The target is subunit C of NADH-quinone oxidoreductase, or respiratory complex I, from Cystobacterineae.

Target sequence: MSKAVIAALVERFPDAVHAPYEGVGGDDCAFVERSRIVDVCRFLKEDPALAFNMAPYITAVDYLGATPRFEVVYNLLSTVHNKRVRLRVKVPEGPEGVVPSVTSLWRGADWFERYCWDMYGIPFSGHPDMRRLLMYDEFEGHPLRKDYPLRGRQPLVAEREVHDIFRGPGPASRD

Starting design, a 74-residue minibinder: SELEEGMTAIMELIVNGNTKEAVKKAKEEFPEYASDFPEMFKIFYRIAKAYKKAGKSKEELRAYLQDFIDDMFN

This is the structural model for those sequences.
């Protein structure tokens, strides 16, 4: 039954799991309250009938113009039961837009949460080492935000060309 | 697992600069992840591009991506 996972979630977490639906292509989907994402994910991983042992993909979506502005999207997989579920977490713009980290459950989430921070500016509380994944440390802004300037003022990667003077821990010449 | 072995093989294509072939192969062999692959491979592609710009070796890129695969499956 393609919706058995979502039904179990709505039954177990009626206050935290909302609006179950079948996505395009038949995906089991639901929204989850931001503050409850770790509890929901722990249940998915630790219940033997579910055994969601992988988070193969976590990303974000920028709905510029909407409130809340962002979503974090969790694509979860049970290789034990061959089951999939997609969880969507609404994230407001600004200082309240912090998502509890699921790195305690899946080590691979480390990489995807850093990706969301780097590209969209969504921080994850409890993440062991929240830092950019792709952009260099001095990079300003979050390049996958829809309001990121179209005419880039910064390269997407460090400007360490073969012959460039690199600004490692030495004398950085910038403000 | 078959998924882990397949992802490792696709990672090798990315390491060797065959990114279009990697995307094609991933969609053909793992269609259940087709909606997810564009985002995953954007990460891989951007890492590969950054490593080339920084003058890092293919071996360094391979090690980095292997760590990612290992974390995904362990």
């Amino acid at each position: 039954m393609s919706k058995a996972v979502i039904a179990a979630l709505v039954e177990r977490f009626p206050d935290a799991v909302h609006a179950p639906y079948e996505g395009v292509g038949g995906d089991d989907c639901a929204f989850v309250e931001r503050s409850r994402i770790v509890d929901v994910c722990r249940f998915l991983k630790e219940d033997p009938a579910l055994a969601f042992n992988m988070a193969p993909y976590i990303t974000a979506v920028d709905y510029l113009g909407a409130t809340p502005r962002f979503e974090v999207v969790y694509n979860l997989l049970s290789t034990v039961h061959n089951k999939r579920v997609r969880l969507r977490v609404k994230v407001p713009e600004g200082p309240e837009g912090v998502v509890p980290s699921v790195t305690s459950l899946w080590r691979g989430a480390d990489w995807f949460e850093r990706y969301c921070w780097d590209m969209y500016g969504i921080p994850f509380s409890g993440h062991p080492d929240m830092r950019r994944l792709l952009m260099y440390d001095e990079f300003e802004g979050h390049p996958l935000r829809k309001d990121y300037p179209l005419r880039g003022r910064q390269p997407l990667v460090a400007e360490r060309e073969v012959h460039d003077i690199f600004r490692g821990p030495g004398p950085a010449s910038r403000d | 697992s078959e998924l882990e072995e397949g992802m490792t093989a696709i990672m090798e294509l990315i390491v060797n600069g065959n990114t279009k072939e990697a995307v094609k192969k991933a969609k053909e062999e793992f269609p259940e992840y087709a909606s997810d692959f564009p985002e995953m491979f954007k990460i891989f592609y951007r890492i590969a591009k950054a490593y080339k710009k920084a003058g890092k070796s293919k071996e360094e890129l391979r090690a980095y991506l292997q760590d990612f695969i290992d974390d995904m499956f362990n």

The target's site combines a helical stretch (R107, G108, W111, F112, Y115), strand residues (including Y57, L77 and R84) and loops carrying M54, P56, L133 and L134. The binder meets it mainly with helices 3 and 4. All structures and binding effects here come from computation, not experiment. Each trial is compared with the reference, the best design so far, beginning with the starting design.

What does I47N/N74H do to the interaction? Binder I47, in helix 3, packs against target L134, while binder N74, at the chain's end, grazes target R107. The pair is predicted to loosen the interaction, and no reliable pose emerges. A polar amide may suit the leucine poorly, but the two replacements cannot be judged separately.

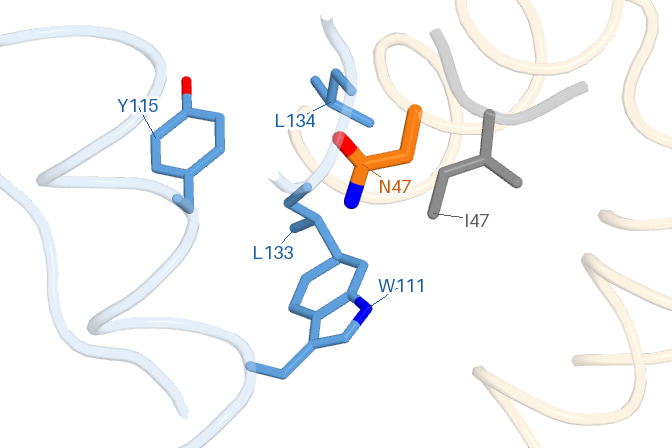
I47N near target W111, Y115, L133 and L134, with the old side chain gray, the new one orange and target residues blue. Each close-up shows one of several predicted models, with close polar atoms joined by dashes; the description keeps to bonds found in a majority of the models.

Would D71H be a stronger or a weaker candidate? Binder D71, in helix 4, forms a salt bridge with target R107, a hydrogen bond to W111 and a backbone hydrogen bond with G108. Weaker, the prediction suggests, with no dependable placement. Histidine is bulkier and mostly neutral, so it probably cannot reproduce this polar network.

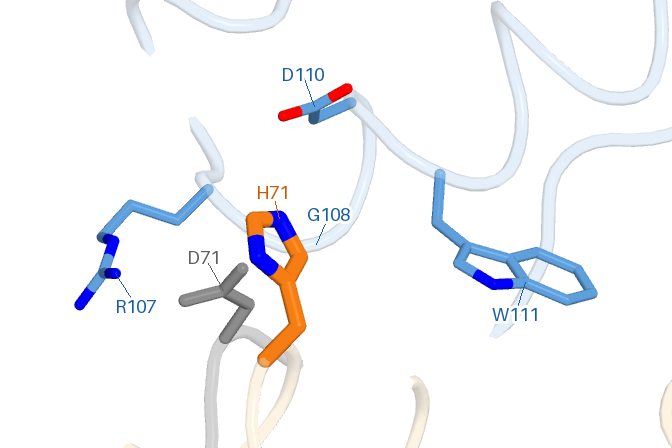
D71H near target R107, G108 and W111.

What follows from D36E? Binder D36, in helix 3, rests on target Y57 and makes a salt bridge with R84. Decline is the prediction, and the pose becomes uncertain. The charge is unchanged, so the extra methylene may put the carboxylate in the wrong place.

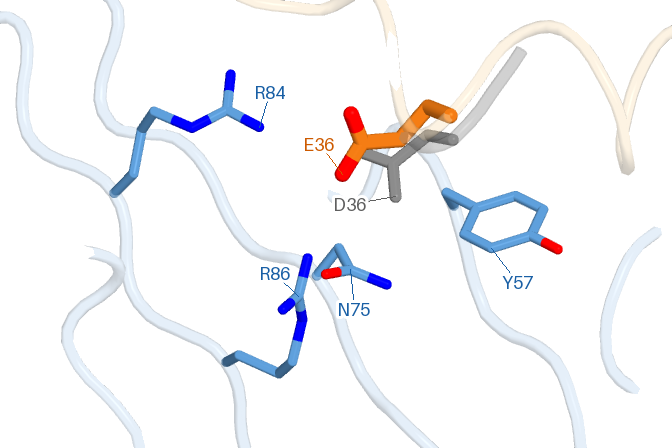
D36E, laid onto the reference pose, near target Y57 and R84.

How does D36N/D71E affect the interaction? These binder aspartates pair with target R84 and R107, respectively. The modelled interaction loosens, leaving no trustworthy pose. One replacement removes a charge and the other extends its reach; either or both could disturb the pairing with arginine.

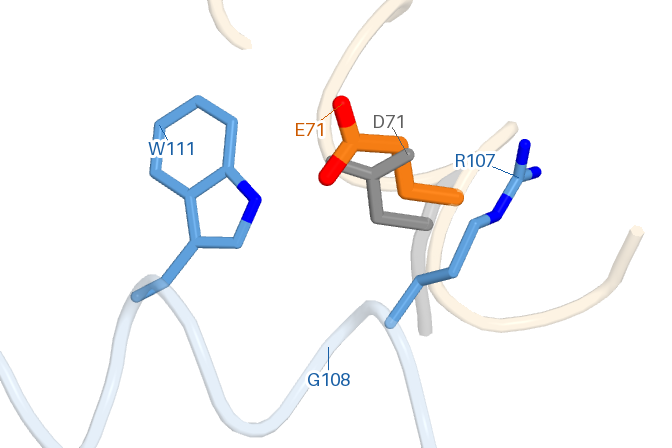
D71E, laid onto the reference pose, near target R107, G108 and W111.

Is L3G a stronger or a weaker candidate? Binder L3, in helix 1, has no lasting contact with the target. The variant is expected to be weaker, and it cannot be placed with confidence. Contacts do not explain this, though flexible glycine may destabilize the helix.

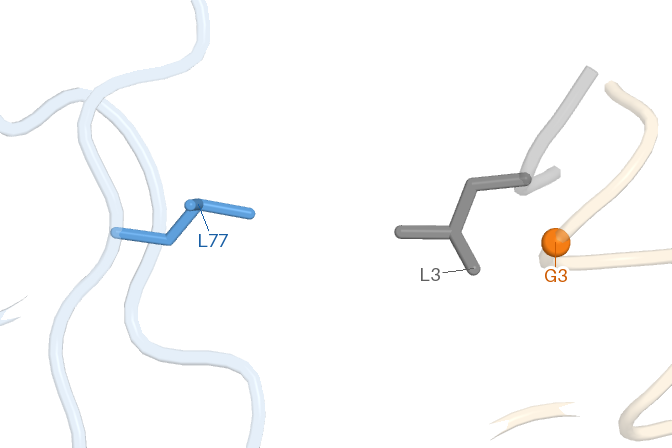
L3G near target L77.

Which word describes the effect of R46L? Binder R46, in helix 3, hydrogen-bonds to target Y115 and packs against L134. Improvement, and a large one, is predicted. L46 gives up the hydrogen bond but keeps the packing, while binder I43 gains target L133 and binder I47 loses L134. This nonpolar patch probably favors leucine over a charged group that is costly to take out of water. R46L is carried into the new reference.

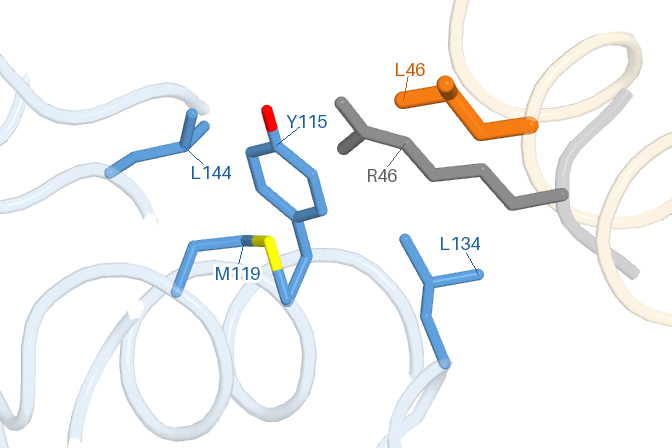
R46L near target Y115, M119 and L134.

What does D71N do to the interaction? In the new reference, binder D71 packs against target R107 and W111 and hydrogen-bonds to W111 and the G108 backbone. The predicted interaction loosens sharply, and no convincing pose remains. Asparagine is about the same size, which suggests that the charge, or having two oxygens to accept hydrogen bonds, matters here.

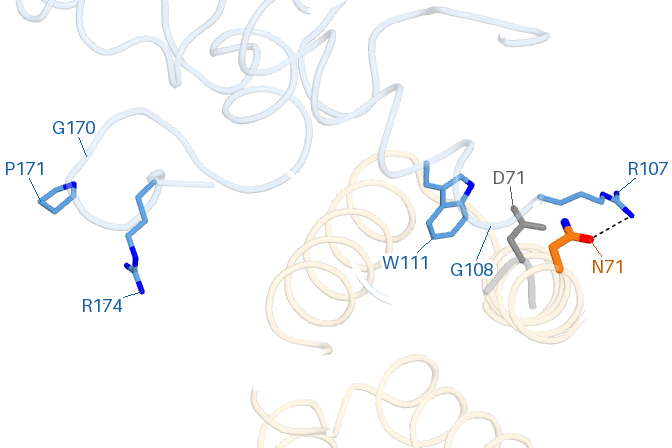
D71N near target R107, G108 and W111.

Would E39D/K56M make a stronger or a weaker candidate? Binder E39, in helix 3, lies against target Y57, while the binder's loop residue K56 makes no consistent contact. Much weaker, by prediction, and with an unresolved pose. Aspartate may be too short to cover the tyrosine and is less favorable in a helix, but K56M could also contribute.

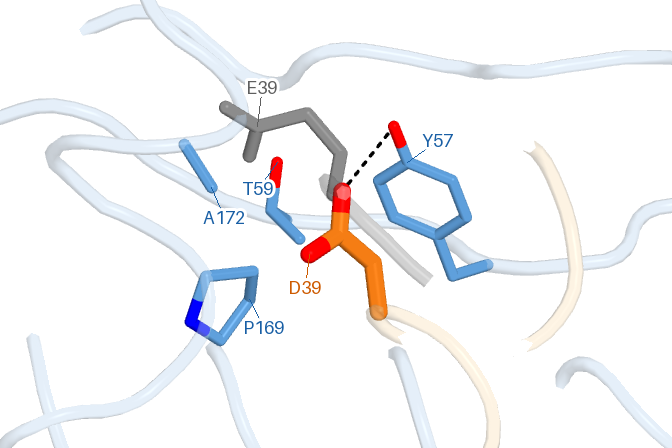
E39D near target Y57 and T59.

What is the consequence of A54V/F73N? Binder A54, in helix 3, brushes target V162 and F166, and binder F73, in helix 4, packs against target M54. Decline, and a steep one, is the computed result. Neither new residue keeps a steady contact. The pose shifts, bringing binder L3, F44 and Y51 onto target T79, F112 and W111, respectively, but losing packing from binder I43 to L133, L46 to L134 and D67 to W111. Removing the aromatic ring from the methionine is a plausible cause, although valine's part is not isolated.

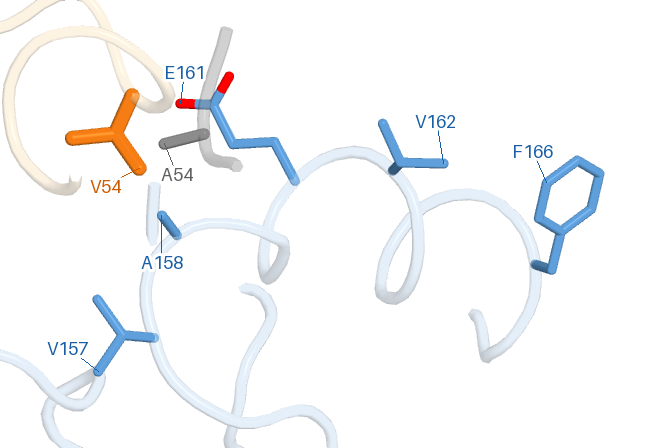
A54V near target V162 and F166.

What happens to the interaction with I43K/I47V? Both positions are in binder helix 3, where I43 packs against target F112, Y115 and L133, and I47 now touches W111. The interaction is predicted to loosen greatly, without a credible pose. Lysine would bring a charge into a hydrophobic cluster and valine would fill less space, so both may contribute.

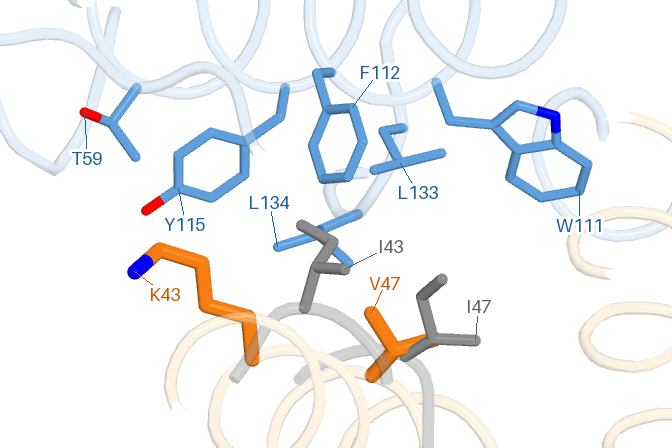
I43K/I47V, laid onto the reference pose, near target W111, F112, Y115 and L133.

Is D71S a stronger or a weaker candidate? Binder D71 holds target R107, G108 and W111 through packing and hydrogen bonds. The model indicates a far weaker candidate. S71 touches and hydrogen-bonds to R107 but loses the bonds to G108 and W111. Binder L65 and F68 gain packing on target W111 and G108, while binder I43, D67 and M72 lose target L133, W111 and P56, respectively. Together with the other replacements here, this suggests a need for both aspartate's charge and its length.

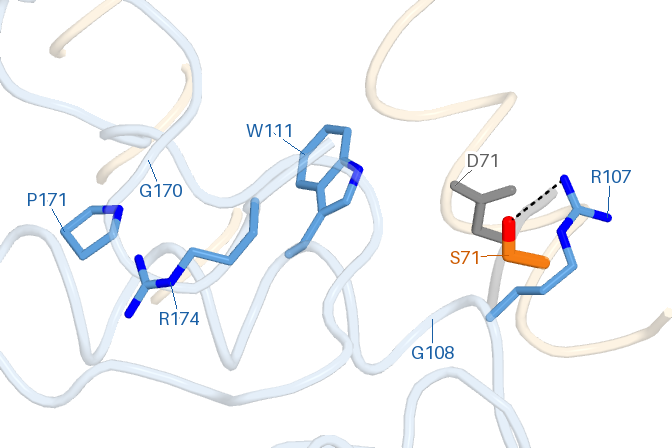
D71S near target R107, G108 and W111.

Which word sums up K56W/F68I? Binder K56 has no stable target contact, whereas binder F68, in helix 4, packs against target W111 and F112. Decline is predicted, by a wide margin. W56 finds no steady partner, and I68 keeps only W111. The pose moves, and binder I43, L46 and I47 lose target L133, L134 and W111, respectively. Isoleucine may be unable to span both aromatic rings, though the tryptophan may share responsibility.

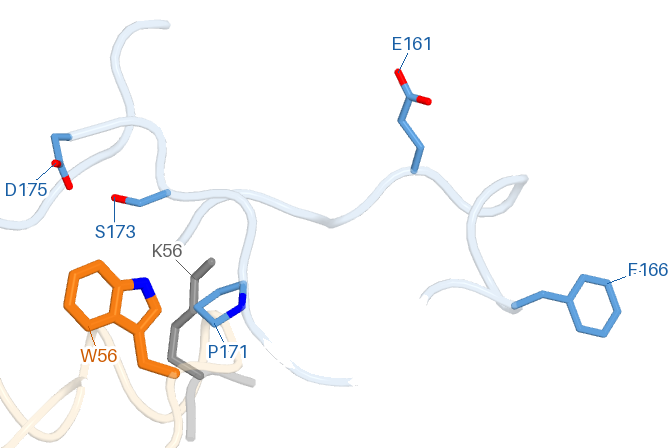
K56W near target E161, F166 and P171.

How does A54G/F68D change the interaction? Binder A54 lightly touches target V162 and F166, and binder F68 lies against target W111 and F112. The computed interaction is far looser, and no clear pose is found. A carboxylate is probably costly to bury against these rings, and glycine may also weaken helix 3.

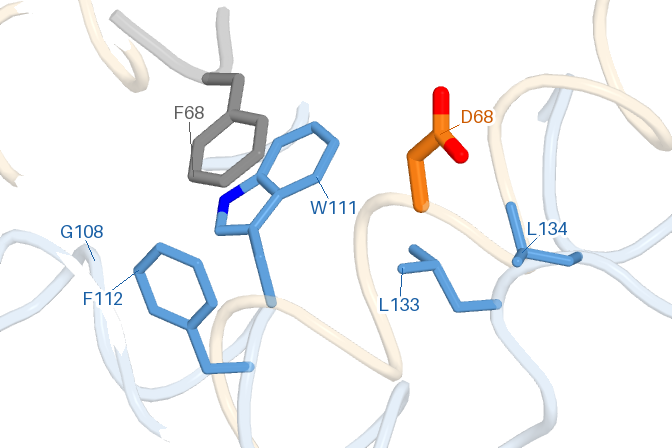
F68D, laid onto the reference pose, near target W111 and F112.

Would A54K be a stronger or a weaker candidate? Binder A54 makes only glancing contact with target V162 and F166. Stronger, according to the prediction. The pose shifts, and K54 hydrogen-bonds to the backbone of target L134. Lysine likely supplies both the reach and the donor group that alanine, valine and glycine lack. A54K joins R46L in the reference.

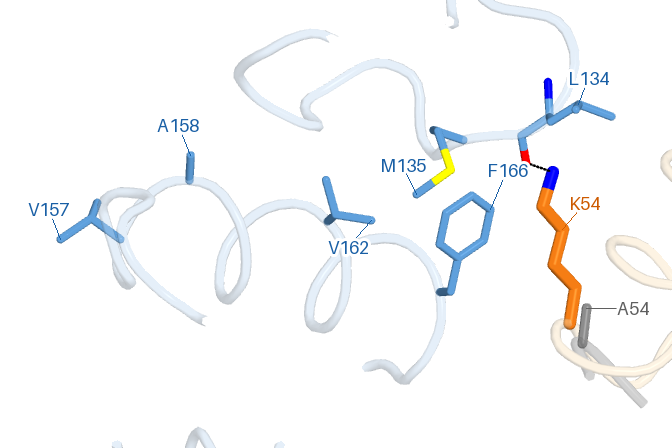
A54K near target L134, M135, V162 and F166.

What comes of A26M/Y64T? Binder A26, in helix 2, has no regular target contact, and binder Y64, in helix 4, packs against target W111. Improvement is the predicted answer. T64 still touches W111, M26 makes no steady target contact, and binder I43 gains target Y57. A smaller residue at 64 may let the helices settle closer, or methionine may help within the binder; the contacts do not decide between them. Both replacements are kept.

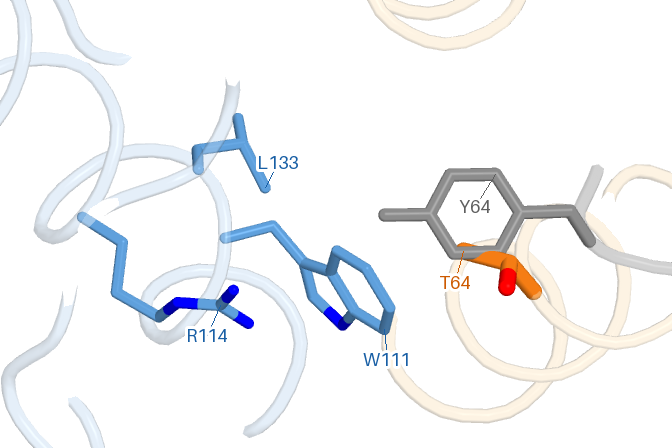
Y64T near target W111, R114 and L133.

The best design overall is R46L/A54K/A26M/Y64T. It is predicted to bind far better than the starting design, with a confidently modelled interface.

Final sequence: SELEEGMTAIMELIVNGNTKEAVKKMKEEFPEYASDFPEMFKIFYLIAKAYKKKGKSKEELRATLQDFIDDMFN

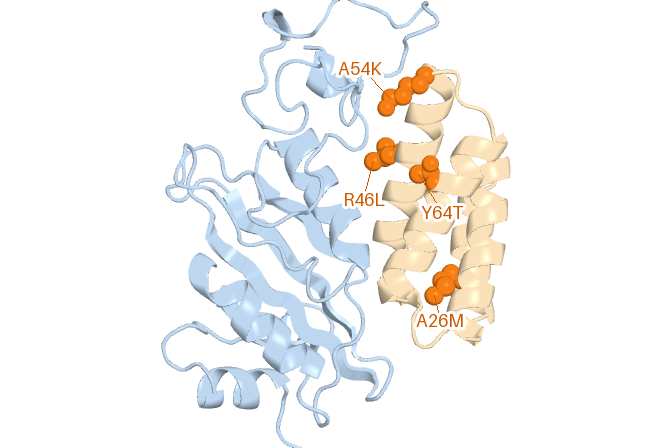
The final complex, with the target pale blue, the binder pale orange and side chains that differ from the start as orange spheres.

Against this target, the predictions favor a hydrophobic center with short acidic side chains at its edges. In the center, binder M40, I43, F68 and M72 pack around target F112, with F68 also on W111 and I43 on Y57 and Y115. Binder L46, I47 and A50 cover target L134, and binder F37, M72 and F73 cover target M54. Leucine in place of arginine at binder position 46 is the clearest single gain. Support for keeping nonpolar bulk at 43, 47, 68 and 73 is less direct, since those positions were changed only in pairs.

At the edges, the predictions favor aspartate at binder positions 36 and 71, facing target R84 and R107, and a lysine at 54 that reaches the target's L134 backbone. Binder E39 meets target Y57, and binder position 64 can touch target W111 without an aromatic ring. The changes they disfavor are lengthening or neutralizing those aspartates, putting charged or polar groups into the hydrophobic center, and introducing glycine into a helix, even where it makes no steady target contact.